# A minibinder for the chromosome segregation ATPase of Pseudomonadota

The target is a chromosome segregation ATPase from Pseudomonadota, possibly a single domain of it: MLNENEHERDANLKAHLKALHRHLQETDNVDPELETLLRQLDGDIDRALARHAENELDENTYGLSSRTQELAARFDANHPTFSAGLRQLGNMLSNMGI

The starting binder is: SRRRLREGKKKLEEVGRELAKEVKGLDNFTFTDDQFVDLYFGDIDEDDPEDAIMFVNYAVNLLEQNASEEQKPLLEKFKEAAEEYKEALRAN

All structures and outcomes here come from a predictive model rather than from measurement, and real binding may differ.

## Along the binder's helices 2 and 3

What happens when p.Leu62Ser puts a small polar side chain into helix 3? Predicted binding is reduced. Leu62 only grazes the target's Gln88, yet with serine the model cannot place the binder reliably. So light a contact does not explain the loss, and the starting design remains the baseline.

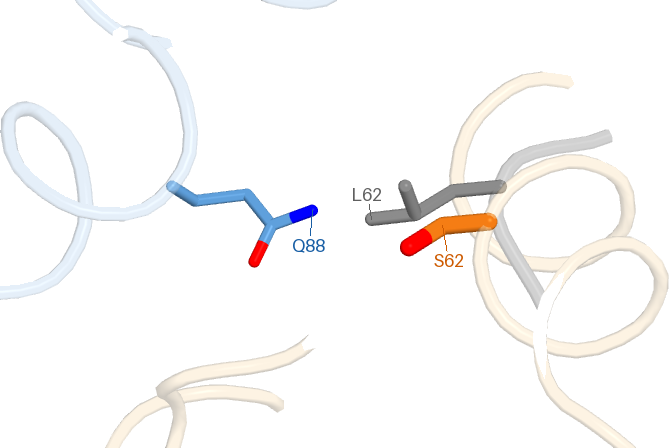
The p.Leu62Ser edit, with the old side chain in gray, the new one in orange and the target's Gln88 in blue. In every panel, a dashed line is a polar contact in that particular model; the description keeps to bonds found in a majority of the models.

How does p.Leu39Pro fare in helix 2? It is expected to hurt badly. Leu39 rests against the target's Ala19 and His23, while the mutant has no dependable bound arrangement. Proline lacks both leucine's reach and a backbone amide hydrogen, so it probably disturbs the contact and the helix together.

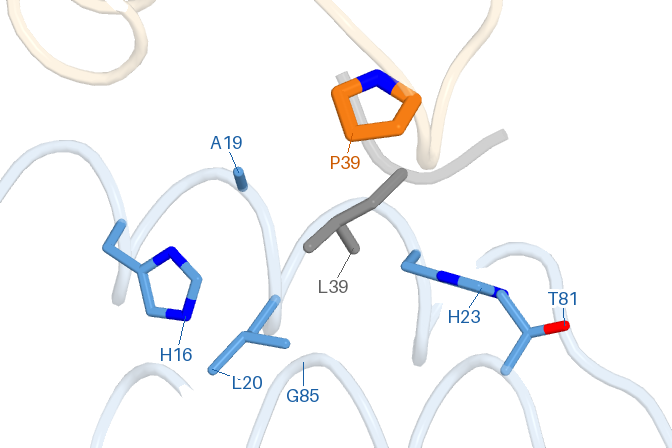
The p.Leu39Pro edit among target residues including Ala19, Leu20 and His23.

And if p.Met54Ala shortens a side chain in helix 3? Computed binding goes down. Met54 lies along the target's Lys18, and with alanine the binder's placement becomes uncertain. A methyl group is probably too short to cover the lysine's hydrocarbon stem.

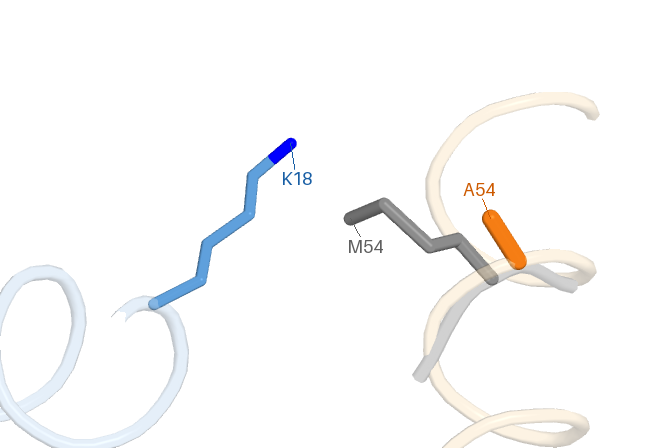
The p.Met54Ala mutant laid onto the earlier design's pose, beside the target's Lys18.

What about exchanging rings in helix 3, with p.Tyr58His? This mutant is a better predicted binder and becomes the baseline. Tyrosine leans on the target's Ala15; histidine keeps that contact, adds Asn12 and His16, and hydrogen-bonds to His16. The binder's Asn61 also bonds to target Asn12, and its Leu62 meets target Gln88, although its Tyr40 leaves target Ala19. The smaller ring may let the helix settle closer.

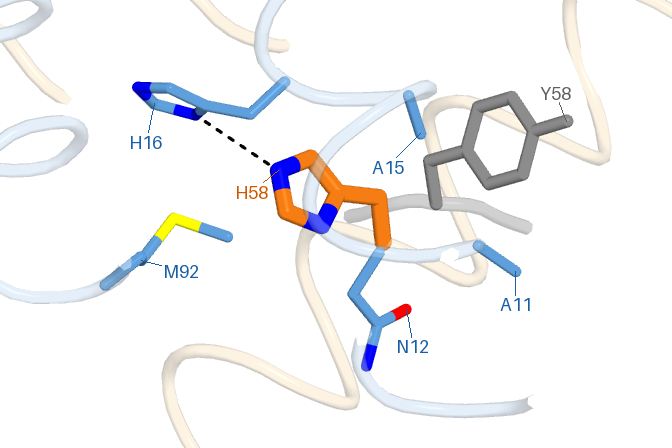
The p.Tyr58His edit near the target's Asn12, Ala15 and His16.

Suppose helix 2 takes both p.Asp33Arg and p.Leu39Val: what then? Predicted binding is greatly reduced, and the model finds no convincing complex. Asp33 has no lasting target contact, whereas Leu39 in this baseline touches the target's Leu20 and His23. Valine may be too short for them, but the charge reversal could also contribute.

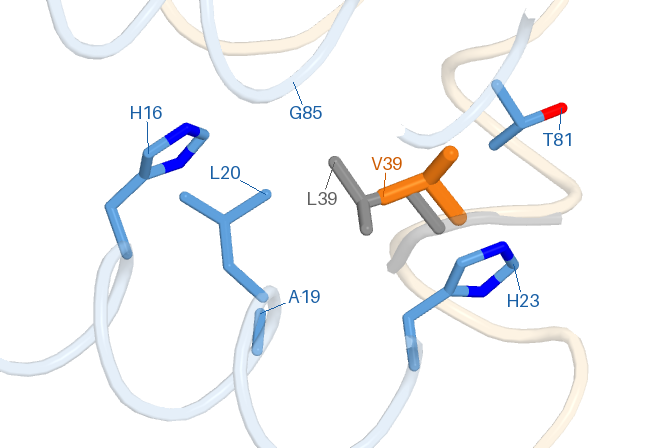
The p.Leu39Val edit, with the mutant laid onto the earlier design's pose, near the target's Leu20 and His23.

Which way do p.His58Asp and p.Leu62Phe, both in helix 3, move the prediction? Computed binding falls. Asp58 still hydrogen-bonds to the target's His16 but gives up Asn12 and Ala15, while Phe62 meets target Gln88 as leucine does. The binder's Phe31 also loses the target's Gly85 and Gln88. The lost packing may matter, though neither edit can be blamed alone.

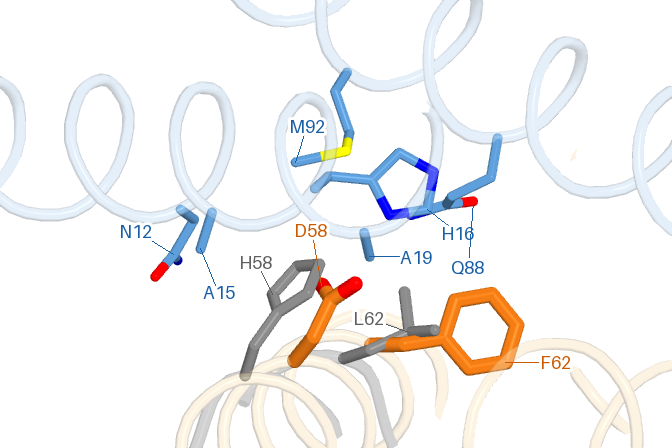
The p.His58Asp and p.Leu62Phe edits with the target's Asn12, Ala15, His16 and Gln88.

What does p.His58Ser do by itself? Predicted binding is about unchanged, and the baseline keeps histidine. Serine trades the ring's contacts for a hydrogen bond to the backbone of the target's Asn12, and the binder's Tyr40 comes to rest on target His16. Histidine's advantage over tyrosine may therefore owe more to shedding bulk than to one particular bond.

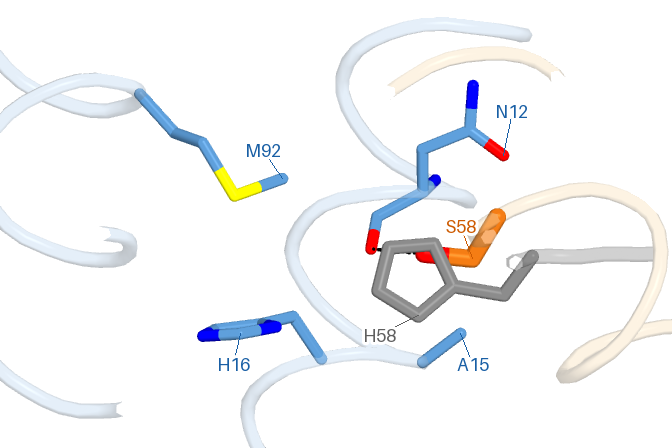
The p.His58Ser edit beside the target's Asn12, Ala15 and His16.

Back in helix 2, what comes of two leucines, p.Gln35Leu and p.Tyr40Leu? By the model, this mutant is far less likely to bind, and its position on the target is unresolved. Gln35 ordinarily lies against the target's Thr81 and Ala84, and Tyr40 hydrogen-bonds to target His16. Leucine's side chain cannot form that bond, a plausible cost that cannot be separated here from the edit at position 35.

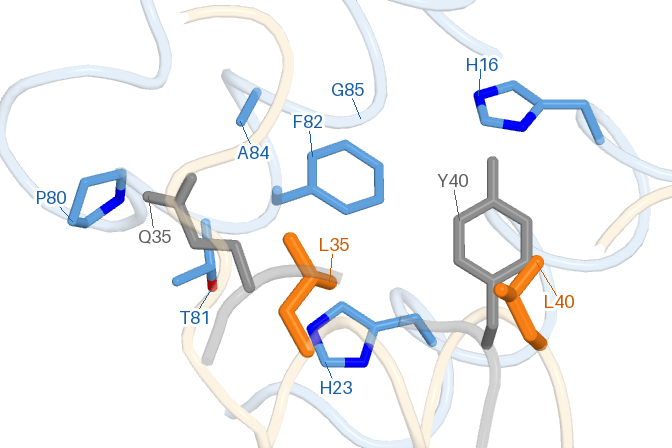
The p.Gln35Leu and p.Tyr40Leu edits near the target's His16, Thr81 and Ala84.

What if each helix receives a charge, through p.Gln35Arg and p.Asn61Asp? Computed binding drops steeply, leaving no trustworthy complex. Arginine may fit poorly where Gln35 meets the target's Thr81 and Ala84. Aspartate, lacking asparagine's donor group, may also alter the hydrogen bond to target Asn12. Either or both could be responsible.

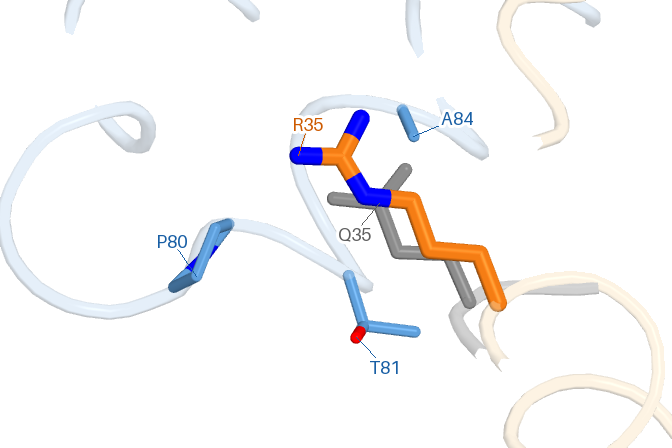
The p.Gln35Arg edit with the target's Pro80, Thr81 and Ala84.

## The loop around binder position 31 and the adjoining helix

How does the loop respond to one added hydroxyl, p.Phe31Tyr? Predicted binding is improved, so Tyr31 joins His58 in the baseline. Both rings cover the target's Ala84, Gly85 and Gln88, where the small alanine and glycine leave room for a flat side chain. The binder's Asn61 actually loses its hold on target Asn12, so the contacts do not account for the gain.

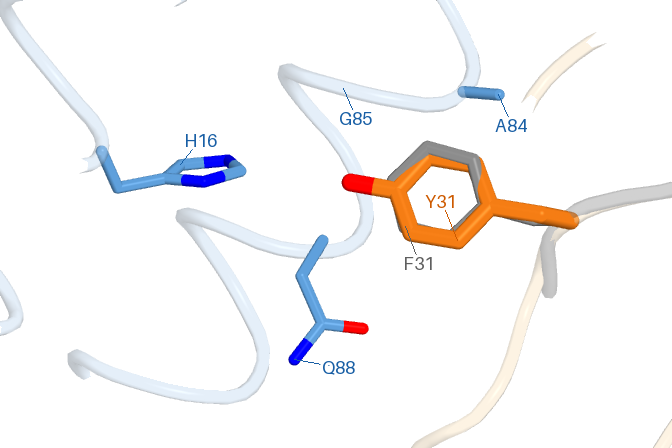
The p.Phe31Tyr edit near the target's Ala84, Gly85 and Gln88.

And a hydroxyl without the ring, as in p.Tyr31Ser? This is a much poorer predicted binder, which the model cannot seat with any certainty. Serine probably leaves bare the target surface at Ala84, Gly85 and Gln88 that both phenylalanine and tyrosine cover.

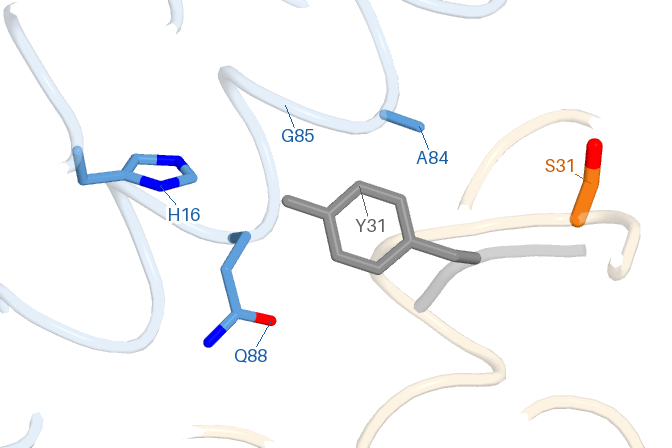
The p.Tyr31Ser mutant laid onto the earlier design's pose, by the target's Ala84, Gly85 and Gln88.

What does an aromatic ring bring to helix 2 in p.Leu39Tyr? It is expected to hurt. Tyrosine retains the target's Leu20 and His23, forms hydrogen bonds with both, and also reaches His16, Ala19, Thr81 and Gly85. Meanwhile the binder's His58 loses a hydrogen bond that it makes to target Asn12 in this baseline. The larger ring may shift the interface: touching more residues need not mean fitting better.

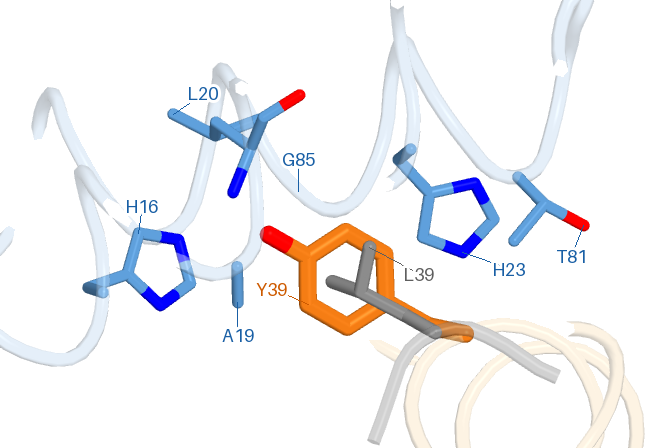
The p.Leu39Tyr edit amid the target's His16, Ala19, Leu20, His23, Thr81 and Gly85.

Next door, what follows when p.Asp38Ser removes a charge? Computed binding holds about level, and Asp38 stays. Aspartate touches and hydrogen-bonds to the target's Thr81, whereas serine only brushes Thr81 and His23. The binder's Asn61 regains its bond to target Asn12, which may offset the loss, or the Thr81 bond may simply be worth little.

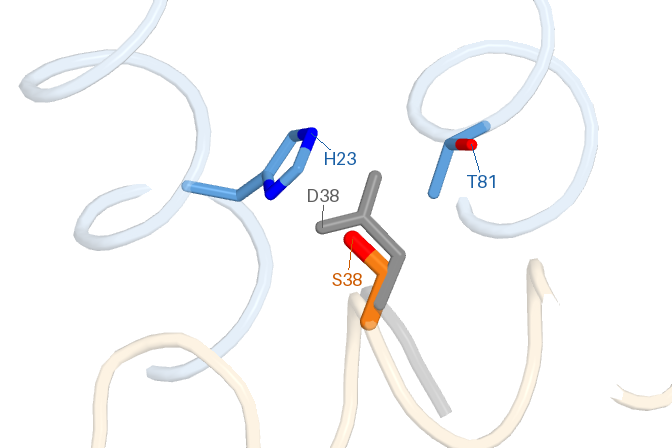
The p.Asp38Ser edit with the target's His23 and Thr81.

How do the neighboring loop edits p.Thr30Asn and p.Tyr31Trp fare together? The model rates the mutant much less likely to bind and gives it no settled placement. Thr30 only skims the target around Arg87 and Gln88, while Tyr31 sits over target Ala84, Gly85 and Gln88. Tryptophan may be too large there, but it is not tested alone.

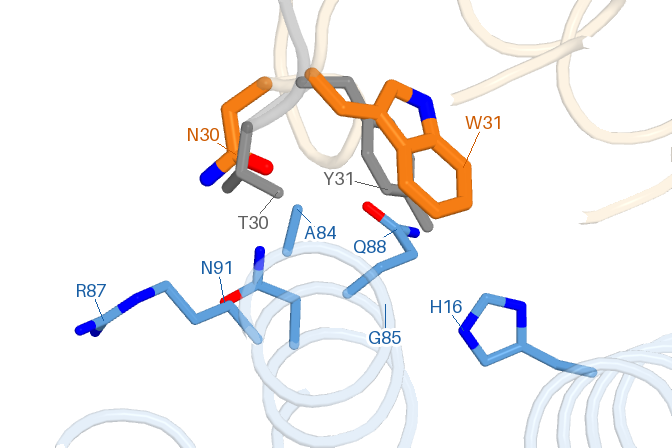
The p.Thr30Asn and p.Tyr31Trp edits near the target's Ala84, Gly85, Arg87 and Gln88.

## The rings on the binder's helices

What is the effect of p.Phe55Tyr with p.His58Gln in helix 3? Predicted binding is sharply reduced, and the bound arrangement becomes doubtful. Phe55 nestles among the target's Lys18, Ala19 and Arg22, and His58 hydrogen-bonds to target Asn12 and His16. A hydroxyl may crowd the first site, or flexible glutamine may suit the second poorly; the pair cannot tell us which.

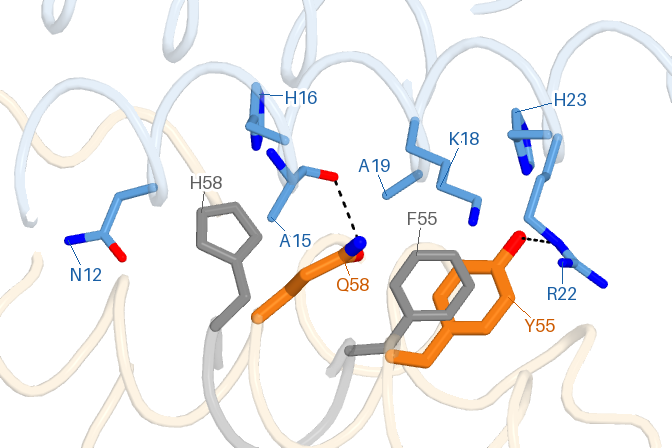
The p.Phe55Tyr and p.His58Gln edits with the target's Asn12, His16, Lys18, Ala19 and Arg22.

In helix 2, what happens when p.Tyr40Arg swaps a ring for a positive charge? Computed binding goes far down. Tyrosine hydrogen-bonds to the target's His16, but arginine finds no lasting partner, and the binder's His58 loses its bond to target Asn12. New bonds from the binder's Thr30 to target Gln88 do not make up the difference. The rigid ring probably holds its hydroxyl where His16 can use it, which also fits the earlier mutant carrying Leu40.

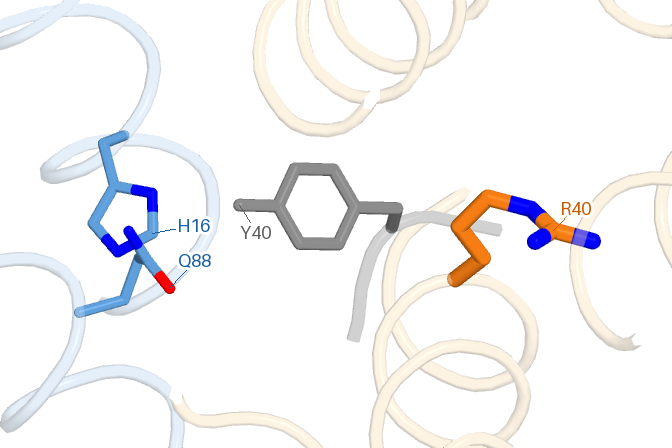
The p.Tyr40Arg edit with the target's His16 and Gln88.

## Helix 2 and the loop before it

What do p.Asp27Pro in the loop and p.Asp38Glu in helix 2 do together? They are expected to help greatly, and both enter the baseline. Asp27 has no regular partner, but the backbone of Pro27 hydrogen-bonds to the target's Asn91. Glu38 keeps the bond to target Thr81 and also reaches His23, while the binder's Thr30 now rests on and bonds to target Gln88. Proline may steady the loop and the longer glutamate may bridge the two target residues, but the credit cannot be divided.

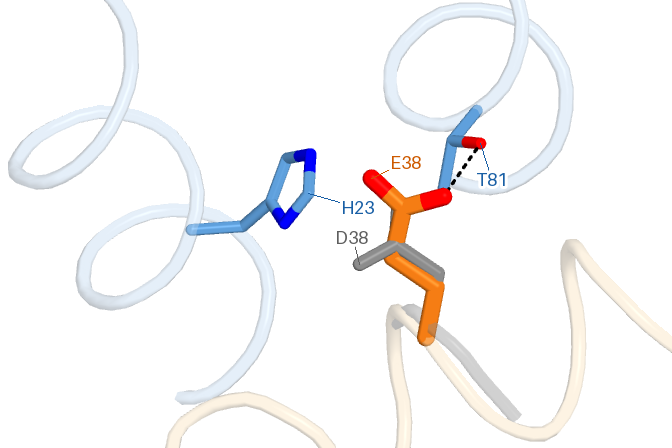
The p.Asp38Glu edit with the target's His23 and Thr81.

And if p.Gln35Ser and p.Glu38Asp shorten two side chains in helix 2? The result is a far poorer predicted binder, so the baseline stands. Both residues still touch the target's Thr81, but Asp38 loses the hydrogen bond to it and the contact with target His23. This suggests that reach matters at position 38, although the serine edit may share the blame.

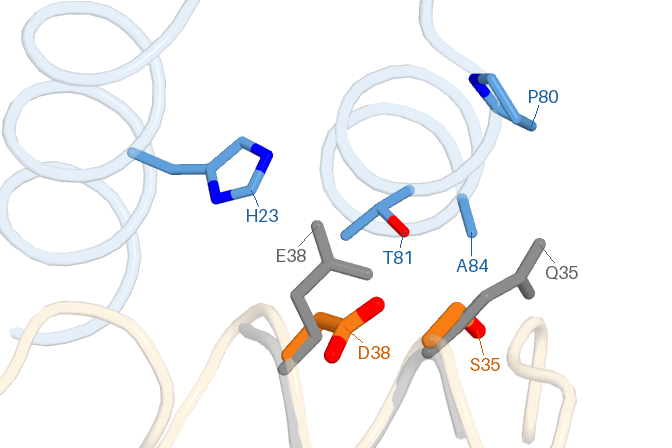
The p.Gln35Ser and p.Glu38Asp edits with the target's His23, Pro80, Thr81 and Ala84.

## The whole interface

The best design overall, a far better predicted binder than the start, carries p.Asp27Pro, p.Phe31Tyr, p.Asp38Glu and p.Tyr58His: SRRRLREGKKKLEEVGRELAKEVKGLPNFTYTDDQFVELYFGDIDEDDPEDAIMFVNHAVNLLEQNASEEQKPLLEKFKEAAEEYKEALRAN

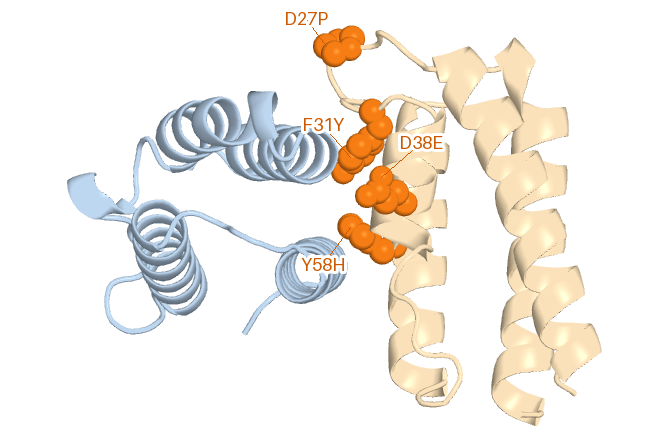
The whole final complex, with the target in pale blue, the binder in pale orange and the side chains that differ from the start as orange spheres.

What, then, does this target want from a binder? In the loop, the predictions favor a single aromatic ring at position 31, preferably tyrosine, over the target's Ala84, Gly85 and Gln88. They favor Pro27 and Glu38 as a pair. In helix 2 they favor a medium-sized hydrophobic side chain, Leu39, against target Leu20 and His23, and Tyr40 bonding to target His16. In helix 3 they favor the long Met54 beside target Lys18, and a compact polar residue, histidine or serine, at position 58.

The binder's Gln35 and Phe55 seem worth keeping, though they change only in double mutants. Its Asp51 forms salt bridges with the target's Lys18 and Arg22 but is never tested. The predictions argue against proline or tyrosine at binder position 39, arginine at 40, and cutting positions 31 or 62 down to serine or position 54 down to alanine.